Nanobody recognition of a TerB family tellurite resistance protein

The site on this TerB family tellurite resistance protein from Spirosoma posed a problem of mixed chemistry. Its helices placed aliphatic side chains among charged and amide groups, and the loop between them was largely polar. A binder had to cover the hydrocarbon while finding partners for any polar groups it buried. The binder here was a 125-residue nanobody that approached through its CDR2 and CDR3 loops.

Target sequence: MDANKVGSKPAPLTAAPADLYLGLGNVVYALAKVDGGIDPEETRLARQLLGEQPYGELALHTFFLLENCAVPVEEAYDFALRRFTTHRKFLTVPMKKRFVNILLQIAEAHNNTSARELELIQRFRHDLGRL

Starting nanobody: DVQLVESGGGLVQPGGSLRLSCAASGRSVSDSVNGWFRQAPGKEREFVVAILPGDLTRDAVSLEGRFTISRDNAKNTVYLQINSLRPEDTAVYYCASRDATKLPKFSRAENYAYWGQGTLVTVSS

This is the structural model for those sequences.
């Protein structure tokens, strides 16, 4: 299976699997949806922040597919955790911190971060820390 | 009356590290959003990092993870660890505090109610 066309040689062991970024797209969607609907500012910021990541197009595609299918928040969240668990040896501490920071930046898209959004982000940090 | 007092600033060499402290009184750091901002000569005050209740942290992406916030609830003190110091990090560093009951944008200085007087960090070239 060709994981990506960028490298003709195997990526270094430090290269993160695309599945981690599929997981990131899922948890970003879960955050954006947790208050019932996704506002345009959260979508714009999610596009920016996910697009800057390795495999950003995959993460973005996944985010919009989840929105288009109205996937429940808990299903997207659980899927993300399964991706992170499966690939835990590639999920470094700096990467965990960066993923949490991305969620916080998206939550800041509104004037106020909601209690539900903050609770989800704290849950995410806790769940990642157990990996 | 809330009071924030920064300390730990000084002159450092490029590549060095420095730890700033912000001693708080009149408000618990554990129940607050606590942040660090900086202002270089001729520039606007800019967001560095914040810590929320539950020890969730939000840092400015442009600073490349070189700035780490932490707190000691027993001492009611917030810290800023600055690593791999560069000449462009020269600035007055301010600690700031706000309540956590509403969480508007953490990176906006106008959302913080209490400010210290600042501590100067100078990175020599």
């Amino acid at each position: 299976m060709d994981a990506n066309k960028v490298g003709s040689k195997p990526a270094p062991l430090t290269a993160a699997p695309a599945d981690l970024y599929l997981g990131l797209g899922n948890v970003v969607y879960a955050l954006a949806k947790v208050d019932g609907g996704i506002d345009p500012e959260e979508t714009r910021l999610a596009r920016q922040l996910l697009g800057e990541q390795p495999y950003g197009e995959l993460a973005l595609h996944t985010f919009f597919l989840l929105e288009n299918c109205a996937v429940p928040v808990e299903e997207a969240y659980d899927f993300a955790l399964r991706r992170f668990t499966t690939h835990r040896k590639f999920l470094t501490v700096p990467m965990k911190k960066r993923f949490v920071n991305i969620l916080l930046q998206i939550a800041e898209a509104h004037n106020n971060t909601s209690a539900r959004e903050l609770e989800l982000i704290q849950r995410f940090r806790h769940d990642l820390g157990r990996l | 009356d809330v009071q924030l007092v920064e300390s730990g600033g000084g002159l450092v060499q490029p590549g060095g590290s420095l730890r700033l402290s912000c001693a708080a009184s009149g408000r618990s750091v554990s129940d607050s959003v606590n942040g660090w901002f900086r202002q270089a000569p001729g520039k606007e005050r800019e967001f560095v990092v914040a810590i929320l209740p539950g020890d969730l942290t939000r840092d400015a992406v442009s600073l490349e993870g070189r700035f780490t916030i932490s707190r000691d609830n027993a001492k009611n003190t917030v810290y800023l660890q600055i690593n791999s110091l560069r000449p462009e990090d020269t600035a007055v560093y301010y600690c700031a505090s706000r309540d956590a009951t509403k969480l508007p944008k953490f990176s906006r200085a106008e959302n913080y109610a209490y400010w210290g007087q600042g501590t100067l960090v100078t990175v020599s070239s």

All structures and binding effects described here were computed, and none was measured. Residues are numbered sequentially along each chain, not by an antibody scheme. Target residues are labelled as such, and all others belong to the nanobody. Each variant was made from, and compared with, the best design so far, called the template.

1. P104→V/S107→L changed CDR3, where the proline rested on target N111 and the serine only grazed target E108. Predicted binding was reduced. The variant could not be placed reliably on the target, so neither substitution could be singled out.

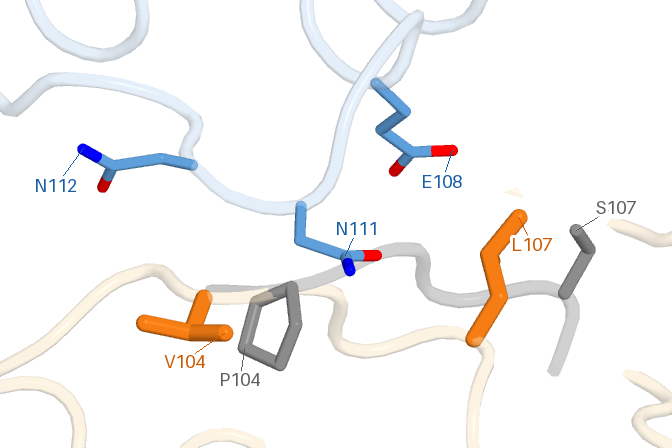
P104→V/S107→L near target E108, N111 and N112, with old side chains in gray, new ones in orange and target residues in blue. The close-ups each come from a single predicted structure, whose polar contacts are dashed; the text goes by what most predictions agree on, which may be fewer bonds.

2. R58→H replaced a CDR2 arginine that lay against target L104 and Q105 and formed a salt bridge with target E108. The substitution reduced predicted binding and left the pose uncertain. Histidine is shorter and mostly neutral, and was probably a poor partner for the carboxylate.

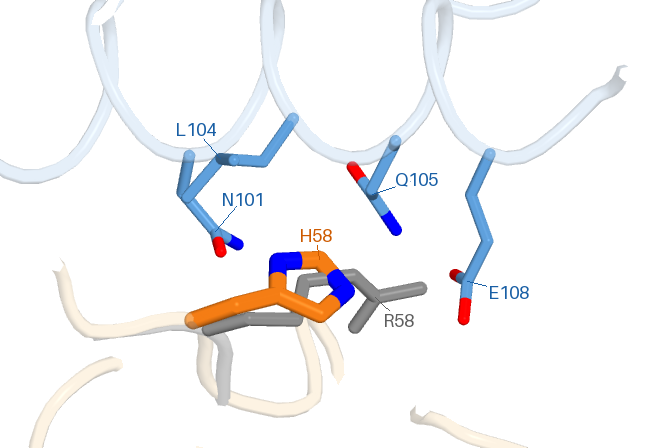
R58→H beside target N101, L104, Q105 and E108.

3. R58→A/P104→Y altered both the salt-bridging arginine and the proline against target N111. Predicted binding fell, and no dependable complex emerged. Alanine offered neither reach nor charge, although the tyrosine may also have contributed.

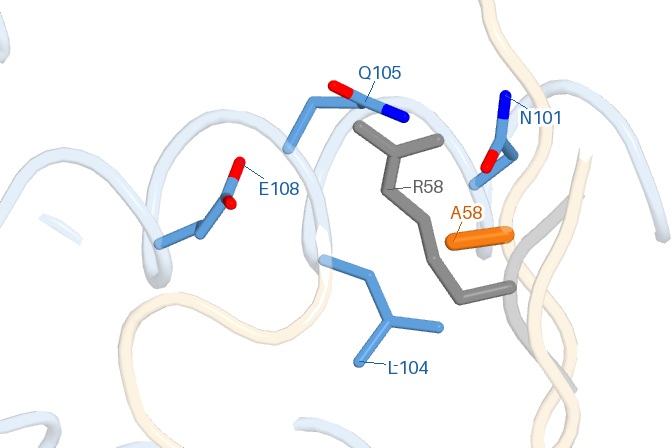
R58→A with target N101, L104, Q105 and E108.

4. R58→K put a different cation in the position facing target L104, Q105 and E108. Predicted binding was reduced, with no well-defined pose. Positive charge alone thus seemed insufficient. Arginine's longer reach and flat guanidinium group, which can donate paired hydrogen bonds, may have suited this surface better.

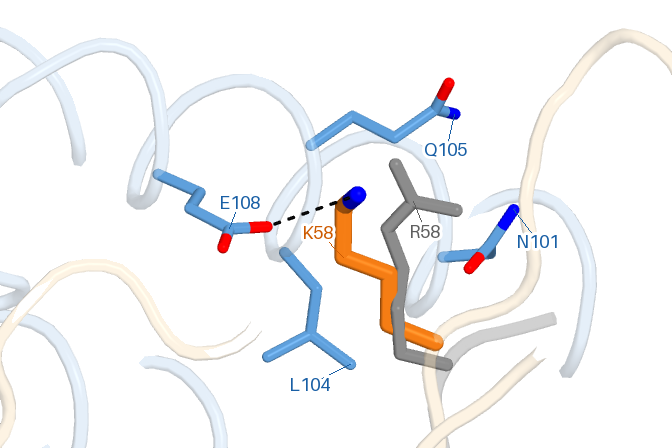
R58→K alongside target N101, L104, Q105 and E108.

5. K105→A/F106→S exchanged two large CDR3 side chains, both lying against target E108, for small ones. Predicted binding improved, and the variant became the template. A105 touched target E108 and N111 and hydrogen-bonded to the latter through its backbone, while S106 bonded to target E108 through both backbone and hydroxyl. Nearby, R108 and N111 of the nanobody gained contact with target N111, although D59 lost a hydrogen bond to target N101. The smaller pair probably let the main chain approach these polar groups.

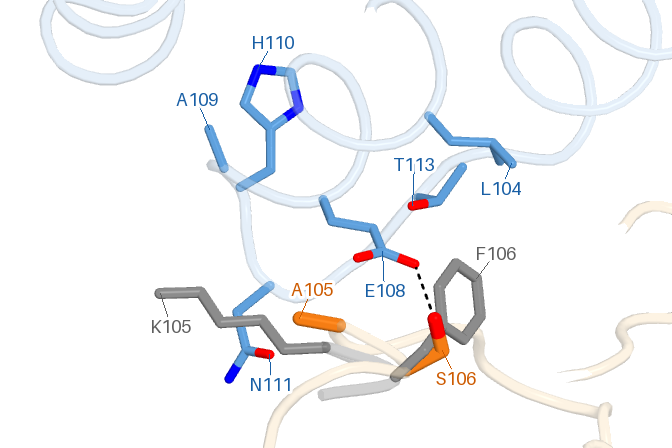
K105→A/F106→S among target L104, E108, A109, H110, N111 and T113.

6. G54→F/T57→I added hydrophobic bulk to CDR2. The glycine backbone had bonded to target R125, and the threonine had only brushed target N101 and L104. The pair improved predicted binding and was carried forward. F54 kept the backbone bond and covered target L118 and Q122, P53 also reached target L118, and I57 remained peripheral. The contacts pointed to the ring's coverage of the helix, but the substitutions were not tested separately.

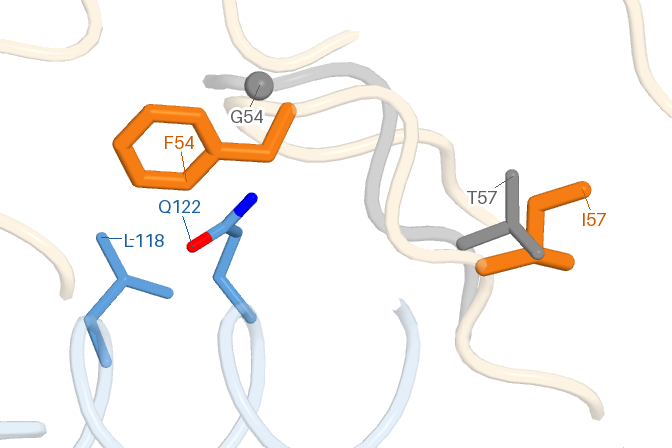
G54→F/T57→I with target L118 and Q122.

7. P104→L replaced only the proline that rested on target N111. Predicted binding was improved, giving a new template. The leucine itself made little contact, but A105 formed a main-chain hydrogen bond with the backbone of target N111, and L103 gained a further bond to target T113 and contact with target A115. P53, F54 and L103 lost their packing on target L118. Removing the proline ring may have freed CDR3 to align with the target loop.

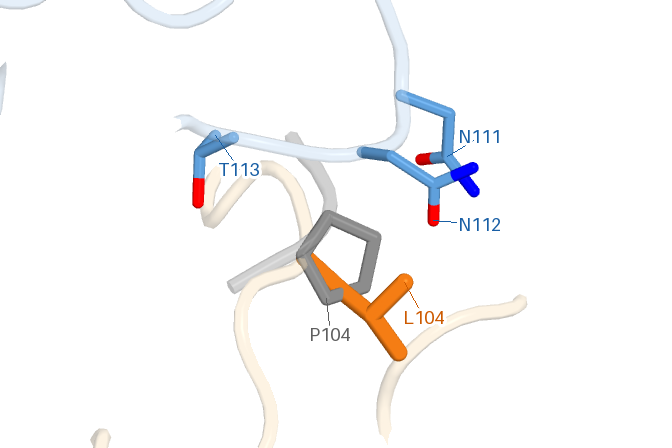
P104→L next to target N111, N112 and T113.

8. L56→Y/R108→T changed a CDR2 leucine seated among target L104, I121, Q122 and R125, and a CDR3 arginine lying on target N111. Predicted binding was greatly reduced, and the pose could not be established. Tyrosine may have been too large for the leucine's niche, though the loss of the arginine could also have mattered.

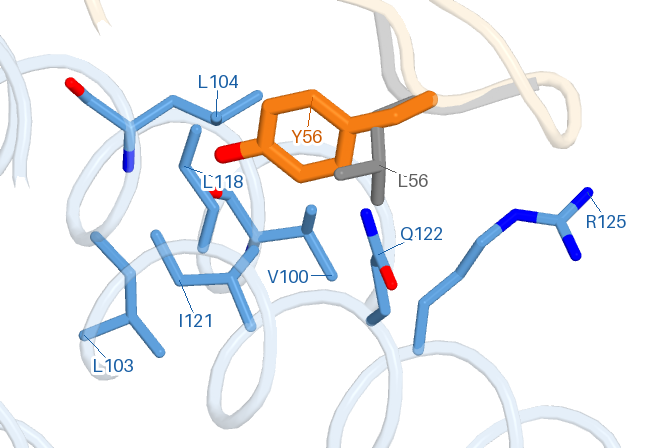
L56→Y, laid onto the template's pose, among target V100, L103, L104, L118, I121, Q122 and R125.

9. F54→Y/S106→A added a hydroxyl to the ring on target Q122 and removed the one bonded to target E108. Predicted binding was essentially unchanged, and the template was kept. Y54 spread over target L118, E119 and Q122, while A106 retained the backbone bond to target E108. Hydrogen bonds from D59 to target N101 and from L103 to target T113 were lost. Either both substitutions were tolerated or their effects offset each other.

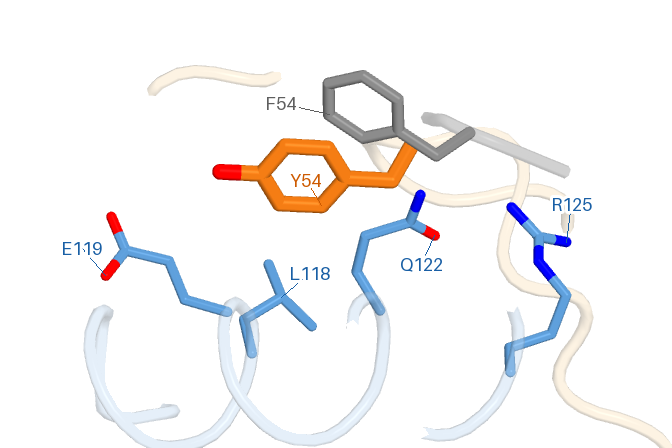
F54→Y with target L118, E119, Q122 and R125.

10. L103→Y/N111→E altered two CDR3 residues. The leucine had paired its backbone with target T113 and touched target A115, and the asparagine had bonded to target N111. A large reduction in predicted binding followed, with no credible placement. A new carboxylate in the vicinity of target E108 might have been repelled, but this variant could not separate that effect from the tyrosine's.

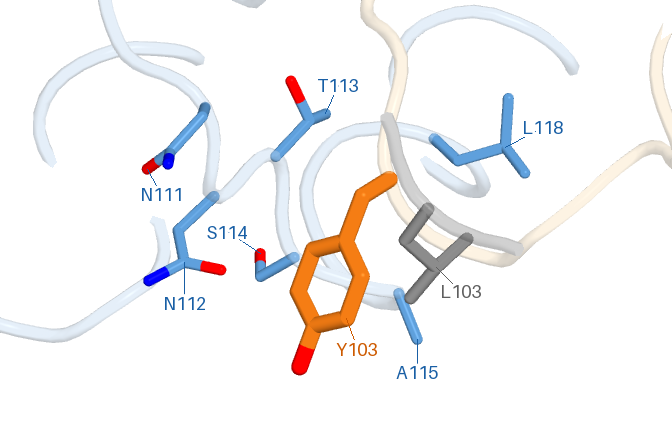
L103→Y near target N111, N112, T113, S114, A115 and L118.

11. R58→K/L104→H changed the arginine paired with target E108 and the leucine that skimmed target N111, N112 and T113. Predicted binding dropped sharply, and the modelled complex was unreliable. Lysine had already been unfavorable on its own in variant 4, so the histidine's role remained unclear.

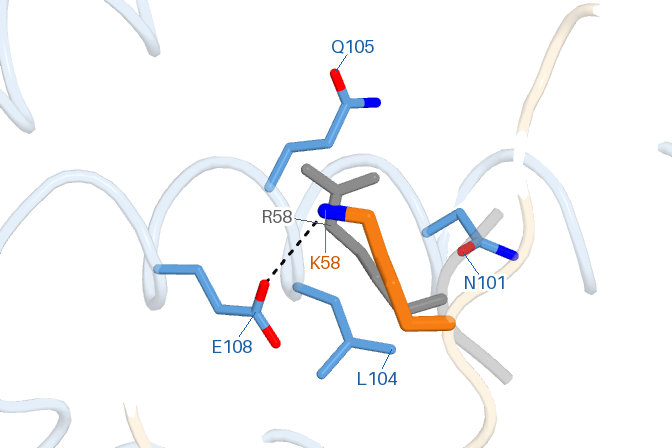
R58→K facing target N101, L104, Q105 and E108.

12. R58→L/L103→Y replaced the arginine on target L104, Q105 and E108, together with the leucine at target T113 and A115. Predicted binding was reduced. L58 preserved the packing but could form no salt bridge, while Y103 kept the backbone pairing with target T113 and extended to target L118. The missing ion pair was the likelier cause.

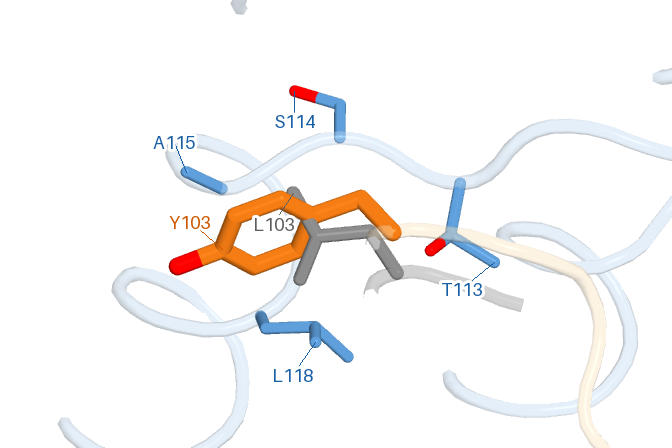
L103→Y against target T113, S114, A115 and L118.

13. F54→G/A105→P removed the ring on target Q122 and put proline in place of the alanine paired with the backbone of target N111. The variant showed greatly reduced predicted binding. G54 held only a backbone bond to target R125. P105 still touched target E108 and N111, but the main-chain bond disappeared, as did the contacts of nanobody R108 and N111 with target N111. Proline's lack of an amide hydrogen plausibly disrupted this network, and the lost ring may have added to the cost.

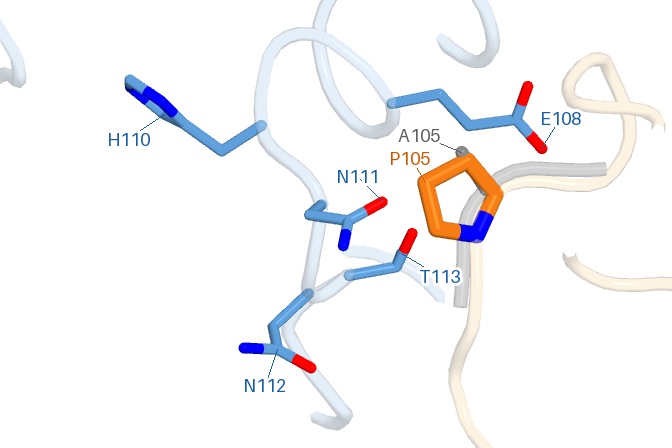
A105→P with target E108, H110, N111, N112 and T113.

14. P53→H/L103→Y changed a CDR2 proline that had no persistent contact and the CDR3 leucine at target T113 and A115. Predicted binding improved, and this variant became the template. H53, Y103, L52 and F54 all packed on target L118, and F54 also reached target E119. Y103 kept the backbone pairing, although L56 lost contact with target Q122 and D59 lost a bond to target N101. Enclosing target L118 from both loops probably explained the gain. It also suggested that the partner substitutions had driven the losses in variants 10 and 12.

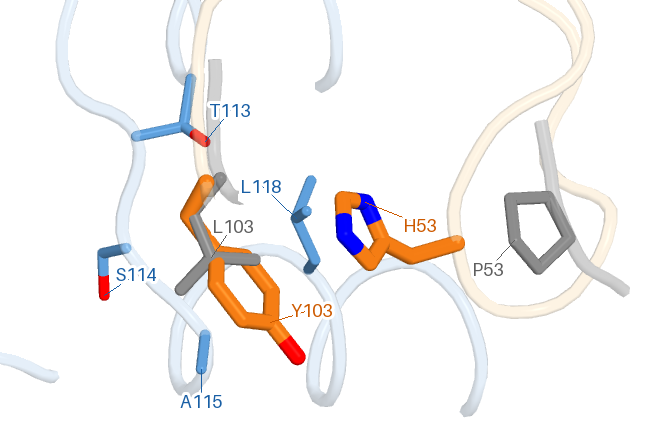
P53→H/L103→Y around target T113, S114, A115 and L118.

15. I57→R/Y103→K introduced positive charges at the isoleucine that grazed target N101 and L104 and at the tyrosine covering target A115 and L118. Predicted binding was much reduced. R57 lay close to the like charge of target R125, and K103 kept only the backbone pairing with target T113. L52 left target L118, L104 left target N112, and A105 lost its main-chain bond to target N111. Repulsion and lost hydrophobic cover probably both contributed.

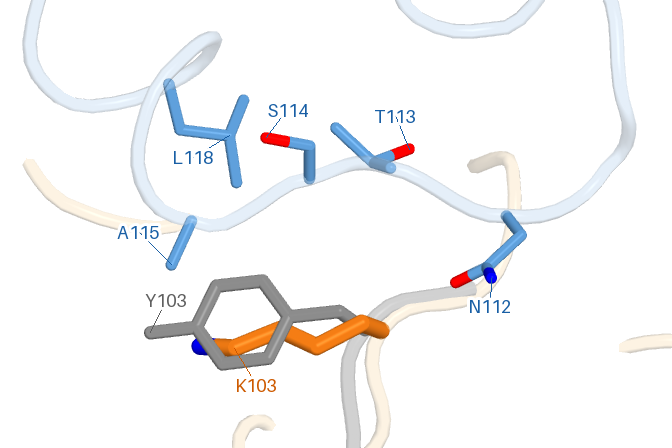
Y103→K beside target N112, T113, S114, A115 and L118.

16. A105→P/S106→F replaced the small residues that hydrogen-bonded to target N111 and E108, respectively. The reduction in predicted binding was large, and no trustworthy pose was found. Proline presumably interrupted the backbone pairing as in variant 13, while phenylalanine may have crowded the close approach to the glutamate.

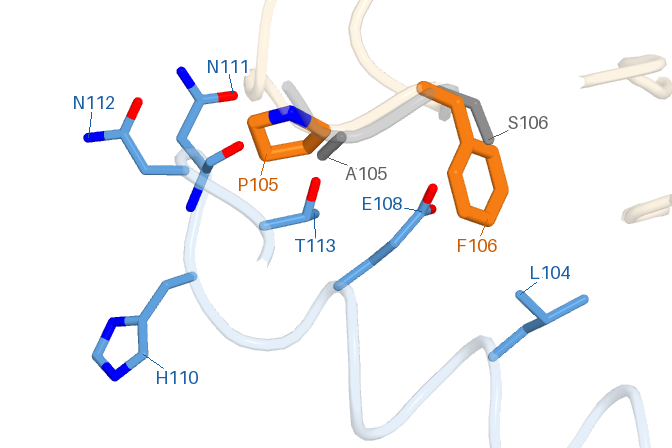
A105→P/S106→F, laid onto the template's pose, near target L104, E108, H110, N111, N112 and T113.

17. N111→T shortened the CDR3 side chain that hydrogen-bonded to target N111. Predicted binding stayed about the same, and the template was retained. The threonine made only glancing contact, while new hydrogen bonds linked S107 and R108 to target E108, and D59 to target N101. The asparagine's bond therefore appeared dispensable, or at least replaceable.

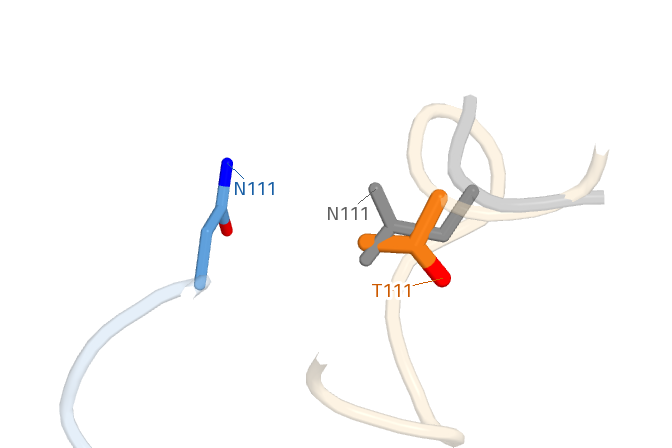
N111→T opposite target N111.

18. H53→T/S106→F changed the histidine on target L118 and the serine bonded to target E108. Predicted binding was strongly reduced, leaving the nanobody's position in doubt. The phenylalanine shared with variant 16 again suggested crowding, but threonine may also have covered target L118 less well.

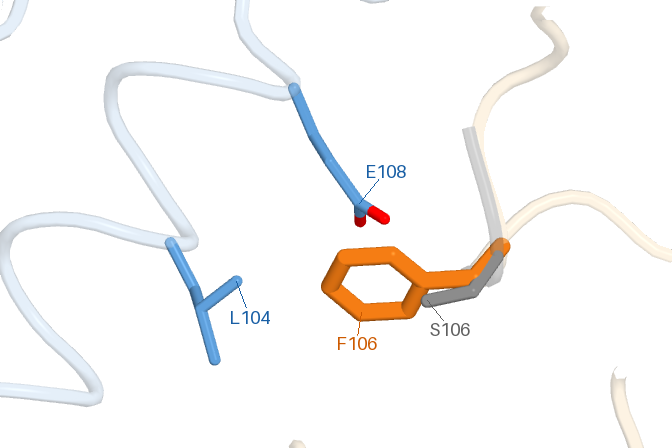
S106→F, laid onto the template's pose, with target L104 and E108.

The best design overall was variant 14, which carried P53→H/G54→F/T57→I/L103→Y/P104→L/K105→A/F106→S. Its predicted binding was greatly improved over the starting nanobody, and its interface was modelled with confidence.

Final nanobody: DVQLVESGGGLVQPGGSLRLSCAASGRSVSDSVNGWFRQAPGKEREFVVAILHFDLIRDAVSLEGRFTISRDNAKNTVYLQINSLRPEDTAVYYCASRDATKYLASSRAENYAYWGQGTLVTVSS

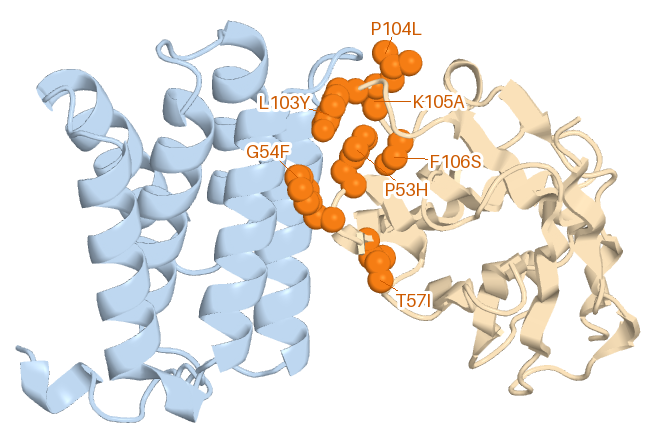
The final complex, with the target in pale blue, the nanobody in pale orange and side chains that differ from the start as orange spheres.

The predictions favored a binder that covered the helices with hydrophobic side chains and met the target loop with its own backbone. In CDR2, they favored arginine at position 58 for the salt bridge to target E108, since every variant replacing it had reduced predicted binding. Leucine at 56 fitted between target L104 and I121. Rings at 53, 54 and 103 joined L52 around target L118, with phenylalanine or tyrosine apparently acceptable at 54.

In CDR3, the predictions favored backbone pairing from position 103 to target T113 and from 105 to target N111, supported by leucine in place of proline at 104 and small residues at 105 and 106. Position 111 accepted either asparagine or threonine. On the less direct evidence of paired substitutions, the features to avoid were proline at 105, bulky rings at 56 and 106, positive charge at 57 and 103, and glutamate at 111.